Review of minibinder substitutions against a STAS/SEC14 domain-containing protein

An arginine, set to one side of a largely hydrophobic helix, was the most distinctive residue of the site on this target, a STAS/SEC14 domain-containing protein from Polyangiaceae.

Target sequence: MHEPPSEGWKPFGSHTHRFEPPDVYFTRVNGNVTGDDMRTQVEAIRALSQRAGRPMFWLVDVSKMGTVSAEARQLAAAASKGEEQPILGGSFIFGASFTTRVVVGMLLRAVRLIKPAKQRPTVFVETEAQARAFLDEHRKRGMDKSPP

Starting minibinder, 93 residues: SIFIKQVESVLKQAQKELKKVKKLKKENKGNPIKVKVLEIVIQALEFFIKKDKQLLSAAKKGTIPLKDGKKELKDIANALNMVADFVVWLMNN

Co-folded model of the target and the binder:
Amino acid sequence: MHEPPSEGWKPFGSHTHRFEPPDVYFTRVNGNVTGDDMRTQVEAIRALSQRAGRPMFWLVDVSKMGTVSAEARQLAAAASKGEEQPILGGSFIFGASFTTRVVVGMLLRAVRLIKPAKQRPTVFVETEAQARAFLDEHRKRGMDKSPP
Amino acid sequence: SIFIKQVESVLKQAQKELKKVKKLKKENKGNPIKVKVLEIVIQALEFFIKKDKQLLSAAKKGTIPLKDGKKELKDIANALNMVADFVVWLMNN
């Protein structure tokens, strides 16, 4: 392992999160997600992004996720909007049910019909390994480096 | 039972959202991109309604353990909320 060691997991509400340097904010959801729970995550992402001078990749384990409040959904949507300086480079969610993955796939296709151009990816997959593979692919694409 | 009533409530919510989206599709017939998007939303809502009806039937027959039924209802409800939020976003843009 040539990457810096991961930080230990810290609790917030019933959930845990950690910063995985240099640019990953990792959440493990456990139970219902309140507006306060979401606010904590958005504030952490913003602080990390500001310190690093770059957007964070959001890696999320939703395998034990309960219901998500309306306030939490609104806060997440606002954070993803990012105007001039987005705090998120992409969202990589794993542990979602088959039903959820099917519908999210449909909605993401619908979004591309409206806004085909630019995208910070939102990816819903079954496993952490799959989510990390997509994250790594996107990170490489964002590097946009070709040696001469 | 309380669980059956919860499943019925989510089903009614999904059916109400489907009616709303079908009306929005008719109101937006002059915008072919929005029509195509709303057709995808209709397909998603019809998928949820089918899953919810199957869950309701299983709950009434007692053929699903309560823990599994609650998990499935939670998944349907979360997905329905995502669709409803998407519709609100679509109509405000």

That arginine, Arg73, faced the binder's third helix, as did the target loop around Gly66. The binder's second and third helices both lay against the target helix running from Phe98 to Ile114. All structures were predicted, and every outcome was computed from their interfaces rather than measured. Each round altered the template, meaning the best design so far, and its substitutions were carried forward only if the variant ranked higher.

1. Asn78→Ser with Asp85→Asn was predicted to be severely damaging. Binder Asn78 had hydrogen-bonded to the backbone of target Gly66, whereas the shorter serine only grazed the loop. Asn85 still rested against target Arg73 but lacked the charge for the aspartate's salt bridge. Binder Lys74, Asp75 and Asn81 also lost their contacts. Removing both polar links probably loosened the third helix, though their separate effects were unresolved.

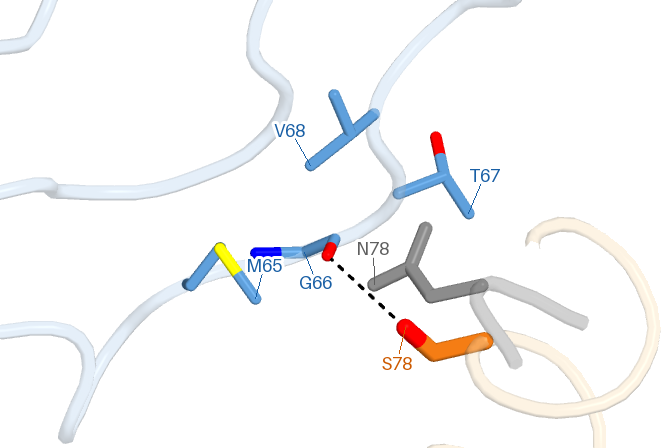
Asn78→Ser beside target Met65, Gly66, Thr67 and Val68, with the old side chain gray, the new one orange and the target residues blue. In every panel, a dashed line is a polar contact in that particular model; only those that persist from model to model count as bonds in the text.

2. Phe47→Leu with Asn81→Glu ranked far lower than the template. Binder Phe47 had covered target Thr99, Val102 and Val103, while Asn81 had leaned on target Arg73. The variant could not be placed reliably on the target, so there were no new contacts to explain the drop.

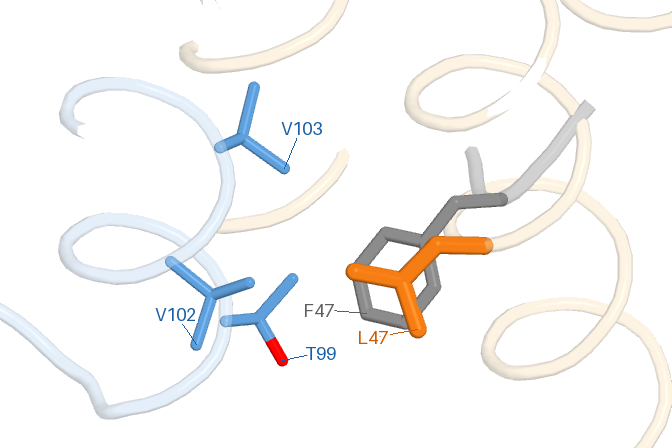
Phe47→Leu, shown with target Thr99, Val102 and Val103.

3. Lys74→Leu with Asn78→Tyr ranked lower. Leucine kept the lysine's contact with target Gly66. Tyrosine traded the asparagine's hydrogen bond to the loop for packing against target Met65, Val68 and Phe124. Binder Asp75 gained a backbone hydrogen bond with target Thr100, but Asp85 stopped packing against target Arg73. The added hydrophobic contact apparently did not repay what was lost.

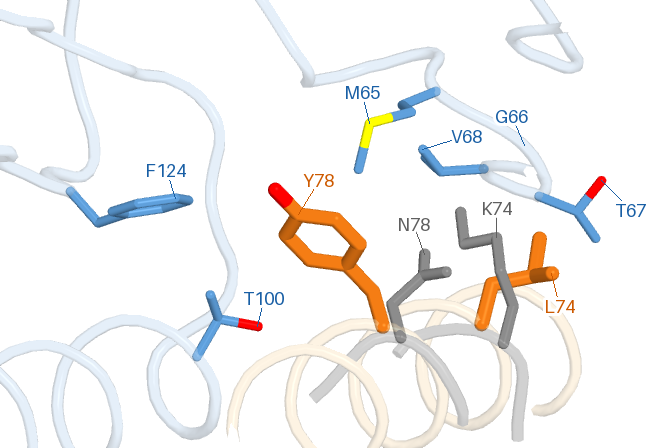
Asn78→Tyr and Lys74→Leu, with the target loop from Met65 to Val68 and target Thr100 and Phe124.

4. Ile40→Gln with Phe47→Leu was predicted to be tolerated, ranking about level with the template, which stayed in place. Binder Ile40 had touched target Met106 and Ala110, and glutamine kept only Met106. Leu47 made no consistent contact, and binder Val37 and Val83 slipped off target Leu113 and Leu107, respectively. However, binder Trp89 reached target Val111, and Asn93 hydrogen-bonded to target Lys115, gains that may have offset the losses.

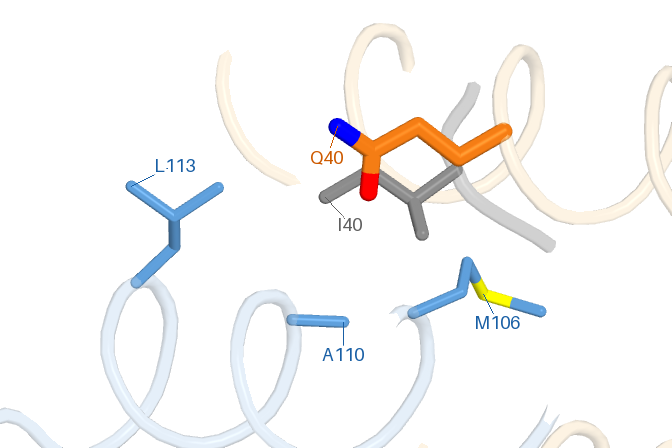
Ile40→Gln, shown with target Met106, Ala110 and Leu113.

5. Phe48→Trp with Asp85→Met was predicted to be strongly damaging. In the template, Phe48 lay against target Thr99 and Val103, and Asp85 paired with target Arg73. The variant had no dependable modelled position. Crowding by the larger ring and loss of the negative charge were both plausible causes, but neither could be checked against contacts.

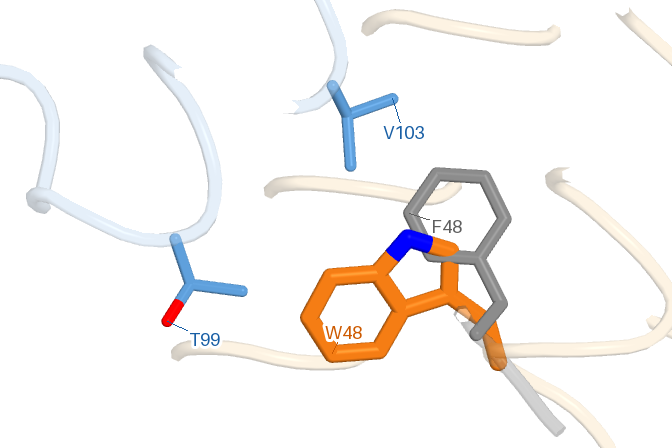
Phe48→Trp beside target Thr99 and Val103.

6. Val37→Ala with Lys74→Arg ranked higher, and both substitutions entered the template. Binder Val37 had contacted target Ala110, Leu113 and Ile114, of which alanine retained only Ile114. Its neighbours gained contacts, with binder Ile33 and Lys36 meeting target Leu113 and Ile40 reaching target Arg109. Arg74 lay against target Gly66 as lysine had. A smaller residue at 37 may have let the second helix settle closer, although neither substitution was tested alone.

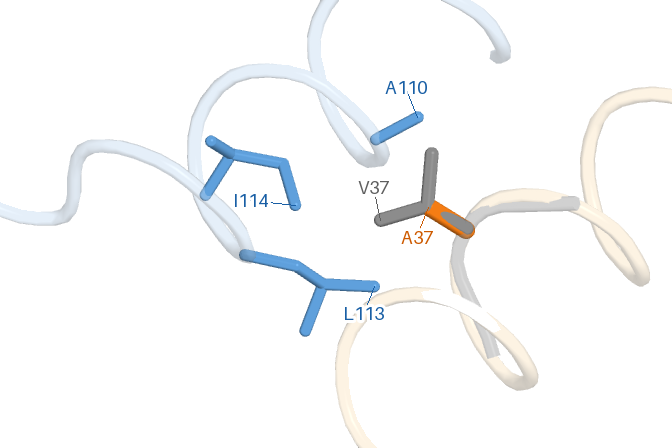
Val37→Ala, shown with target Ala110, Leu113 and Ile114.

7. Ala37→Leu, made alone, ranked far lower than the new template. Leucine touched target Ala110 and Leu113 in addition to the alanine's partner, Ile114. Yet binder Ile33 lost target Leu113 and Ile114, and binder Leu90 also lost Ile114. The likely explanation was that a bulky side chain here propped the surfaces apart, gaining contacts at its neighbours' expense.

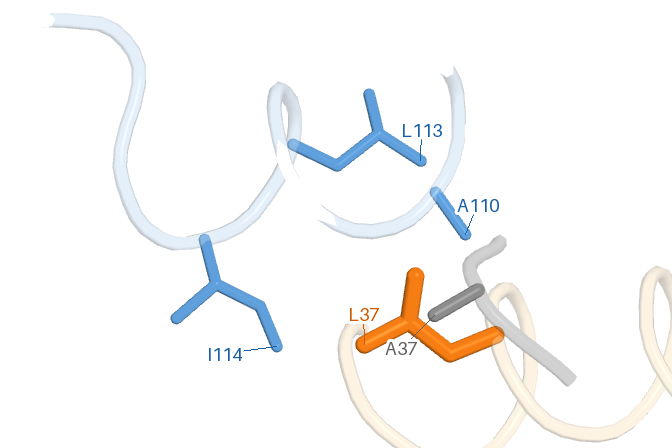
Ala37→Leu beside target Ala110, Leu113 and Ile114.

8. Asn78→Gln with Asn81→Glu was predicted to be highly damaging. Glutamine preserved the hydrogen bond to the backbone of target Gly66, and glutamate added a salt bridge to the existing contact with target Arg73. The only loss was between binder Lys36 and target Leu113. These contacts did not account for so large a fall.

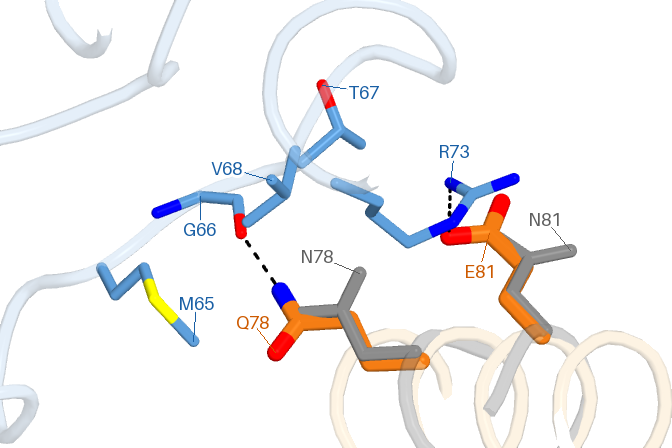
Asn78→Gln and Asn81→Glu, with target Arg73 and the target loop from Met65 to Val68.

9. Lys34→Tyr with Asp85→Arg ranked far lower. Tyrosine packed against target Ile114, which lysine had only brushed. Arg85 remained against target Arg73, but put a positive charge beside another where there had been a salt bridge. Binder Lys36 also lost target Leu113, and Phe47 lost target Val103. Charge repulsion was the more obvious suspect, though the tyrosine could have contributed.

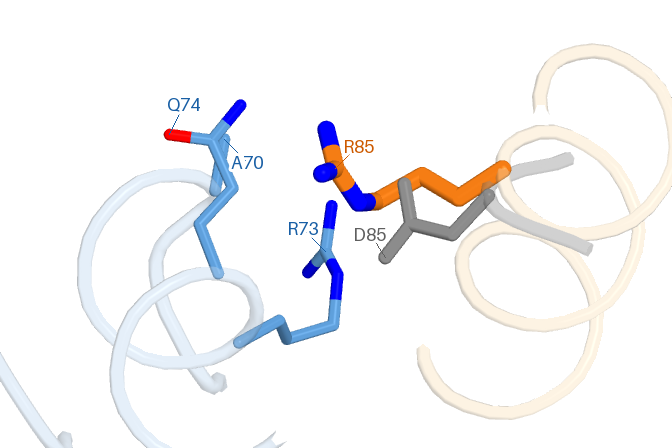
Asp85→Arg, shown with target Ala70, Arg73 and Gln74.

10. Phe47→Val with Asn81→Asp was predicted to be damaging. Valine kept target Val103 but gave up the ring's contacts with target Thr99 and Val102. Asp81 formed a salt bridge with target Arg73, which asparagine had simply rested against, while binder Ala44 and Lys51 picked up target Val103 and Thr99, respectively. As in round 8, an extra salt bridge was not enough to lift the pair of substitutions.

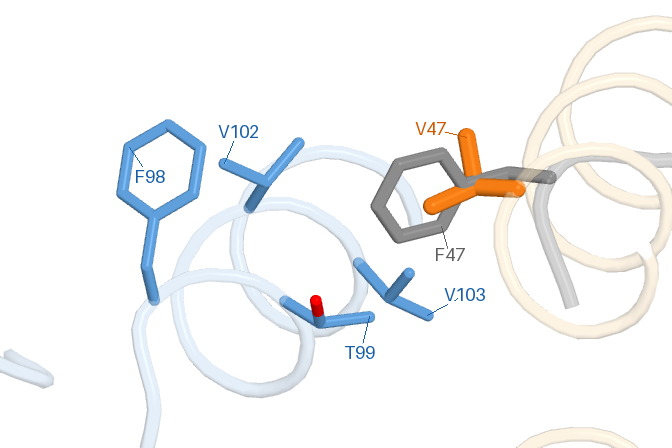
Phe47→Val beside target Phe98, Thr99, Val102 and Val103.

11. With Phe47→Tyr and Asn78→Tyr, the design ranked far lower. Tyr47 held target Thr99 and Val102 but lost Val103, and Tyr78 lay against target Met65 without the hydrogen bond to Gly66. Binder Ala44 gained target Met106, while Asp85 no longer packed against target Arg73. The same loss had accompanied Tyr78 in round 3, suggesting that a large ring at the loop disturbed the third helix farther along.

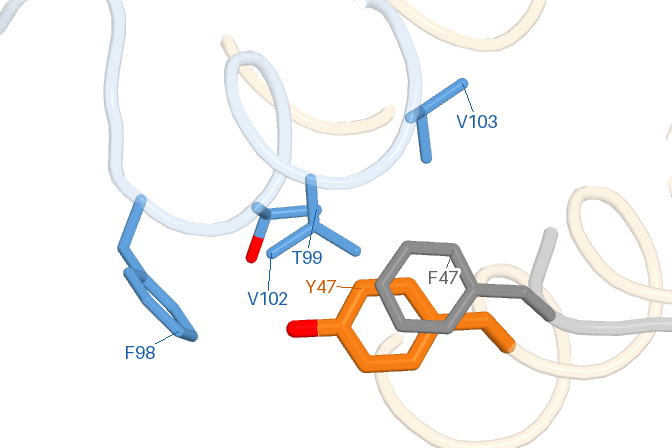
Phe47→Tyr, shown with target Phe98, Thr99, Val102 and Val103.

12. Phe47→Ile on its own ranked lower. Isoleucine kept target Val103 and reached Met106, but left Thr99 and Val102. Binder Ala44 and Lys51 made the same gains as in round 10, whereas binder Ile40, Phe48 and Asp75 lost target Arg109, Thr99 and Ser97, respectively. The branched side chain seemed to cover this end of the target helix less well than a flat ring.

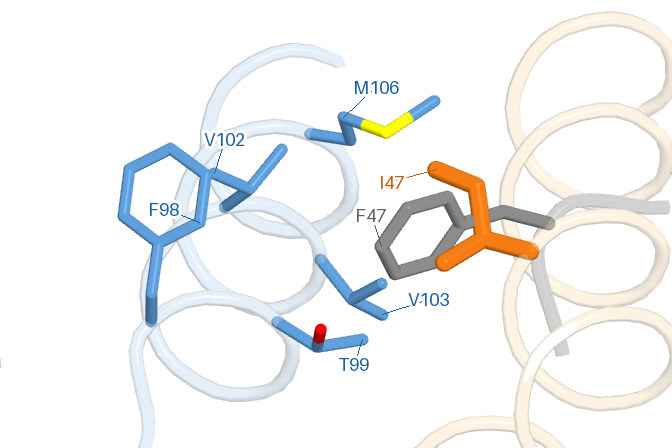
Phe47→Ile among target Phe98, Thr99, Val102, Val103 and Met106.

13. The single substitution Met82→Glu was predicted to be severely damaging. Methionine had nestled against target Val104 and Phe124, whereas glutamate made only glancing contact with target Arg73 and Leu107. A carboxylate is costly to remove from water and was probably a poor replacement for a flexible, nonpolar chain in this hydrophobic patch. It formed no salt bridge with the nearby arginine.

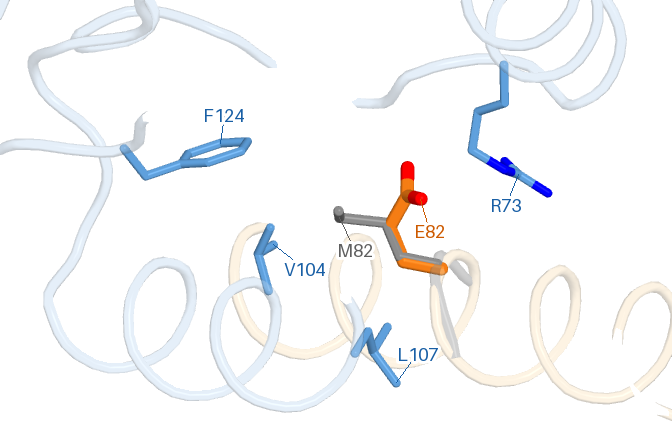
Met82→Glu, shown with target Arg73, Val104, Leu107 and Phe124.

14. Phe47→Leu with Asn78→Gln ranked far lower. Leucine merely skimmed target Val102 in place of the ring's broad contact, while glutamine kept the hydrogen bond to target Gly66. Binder Ala44 and Lys51 gained target Met106 and Thr99, respectively. Because Leu47 had been tolerated in round 4 and Gln78 had also featured in round 8, suspicion fell on the longer amide, but no variant isolated it.

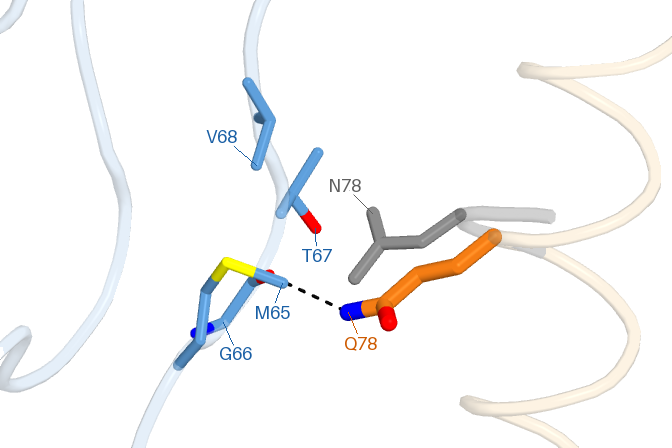
Asn78→Gln beside target Met65, Gly66, Thr67 and Val68.

15. Combining Ala37→Leu and Asp85→Ser was predicted to be strongly damaging. Binder Ala37 had sat against target Ile114, and Asp85 had formed the salt bridge with target Arg73. No trustworthy arrangement emerged for the variant. Since Leu37 alone had caused a large drop in round 7, this result said little about the serine.

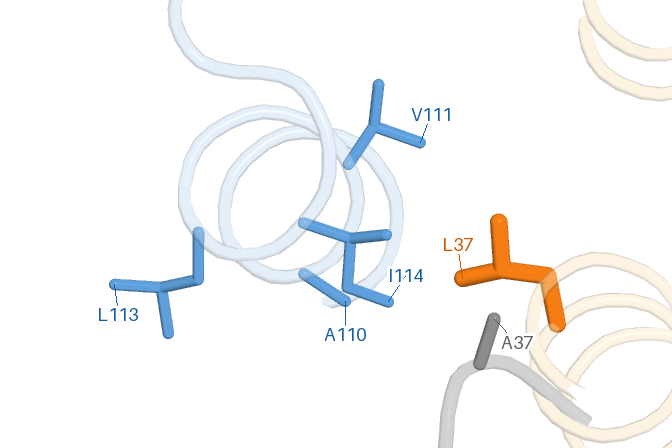
Ala37→Leu, shown with target Ala110, Val111, Leu113 and Ile114.

16. Phe47→Ile with Asp85→Met ranked far lower, and the binder shifted on the target. Ile47 kept none of the ring's contacts consistently, and Met85 touched target Arg73 without a salt bridge. Binder Asn78, Ala79 and Asn81 found new partners in target Met65, Thr100 and the Gly66 backbone, but Ile40 left target Arg109 and Ala110, and binder Arg74 left Gly66. The fall exceeded that for Ile47 alone, suggesting that the salt bridge helped hold the binder in register.

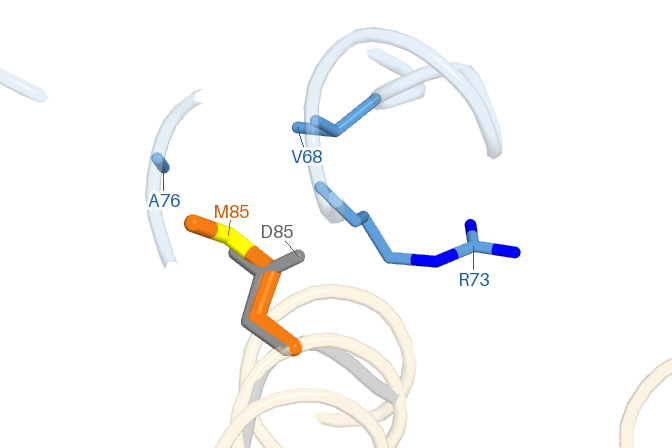
Asp85→Met with target Val68, Arg73 and Ala76, the old binder superimposed on the new pose.

17. Lys36→Met with Trp89→Leu was predicted to be damaging. Methionine maintained the lysine's contact with target Leu113. Tryptophan had spread over target Ile114 and Lys115, whereas leucine scarcely reached target Lys81 and Lys115. Binder Phe86 gained contact with Ile114. Loss of the broad indole surface was the likelier cause, although the two substitutions were not separated.

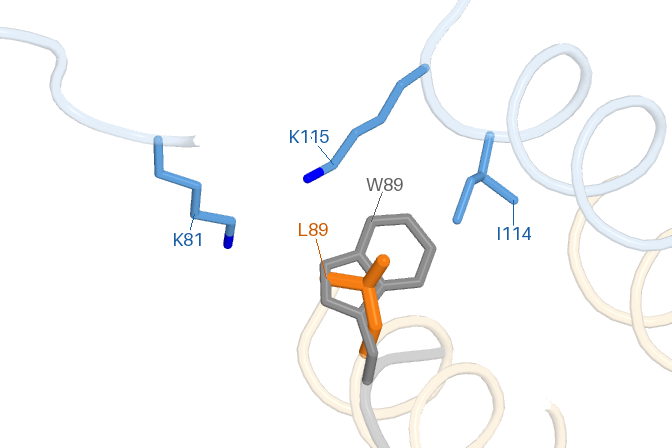
Trp89→Leu beside target Lys81, Ile114 and Lys115.

18. Phe48→Ile alone was predicted to be advantageous and was carried forward. Isoleucine retained target Val103 and gave up the ring's contact with Thr99. Meanwhile, binder Ala44 reached target Met106, and Phe47 extended to target Phe98. Trimming position 48 while keeping it hydrophobic may have allowed its neighbours to fit more closely against the target helix.

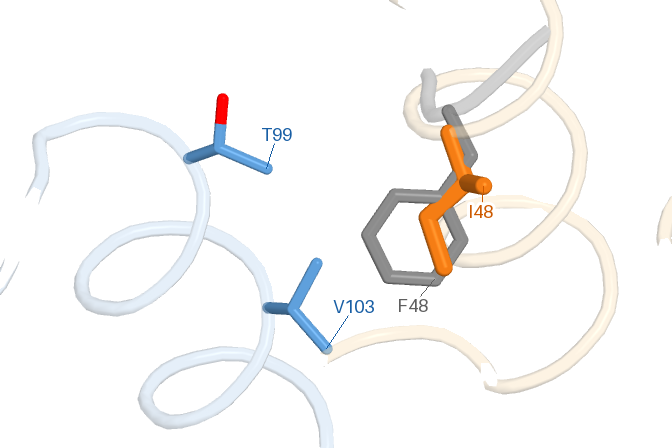
Phe48→Ile, shown with target Thr99 and Val103.

The best design overall was that of round 18, which carried Val37→Ala, Phe48→Ile and Lys74→Arg. It ranked far higher than the starting design, and its interface was predicted with confidence.

Final sequence: SIFIKQVESVLKQAQKELKKVKKLKKENKGNPIKVKALEIVIQALEFIIKKDKQLLSAAKKGTIPLKDGKKELRDIANALNMVADFVVWLMNN

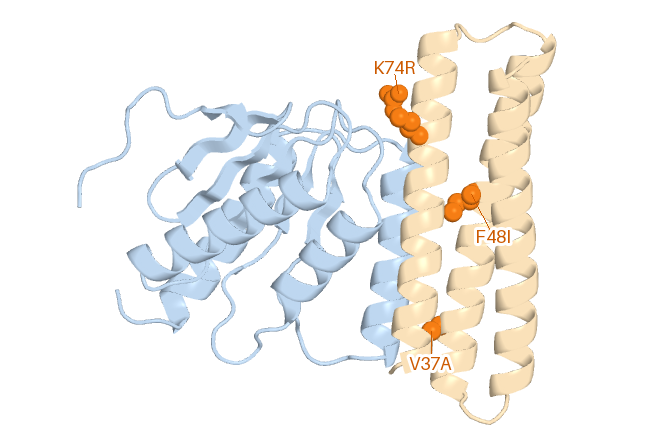
The whole final complex, with the target pale blue, the binder pale orange and the side chains that differ from the start as orange spheres.

Along the target helix, the predictions favored a hydrophobic binder face with carefully sized side chains. Alanine suited binder position 37, opposite target Ile114, and isoleucine suited position 48, opposite target Val103. In both places a smaller residue coincided with more contact by its neighbours. Phenylalanine remained the preferred residue at 47, although leucine was tolerated in one pairing. Position 82 appeared to need a nonpolar chain such as methionine against target Val104, and position 89, less certainly, a large aromatic over target Ile114 and Lys115. Binder Ile33, Ile40, Ala44, Ala79, Val83, Phe86 and Leu90 completed this face, though none was varied alone.

At the polar edge, the predictions favored binder Asn78 bonding to the backbone of target Gly66, and binder Asp85 pairing with target Arg73, with a neutral Asn81 alongside. Every variant that altered one of these ranked lower, though always with a second substitution present. Arginine at binder position 74 was compatible with the loop, but its own contribution was unknown. The predictions weighed most directly against leucine at 37, isoleucine at 47 and glutamate at 82, and more tentatively against resizing 78, adding an acid at 81 or removing the one at 85.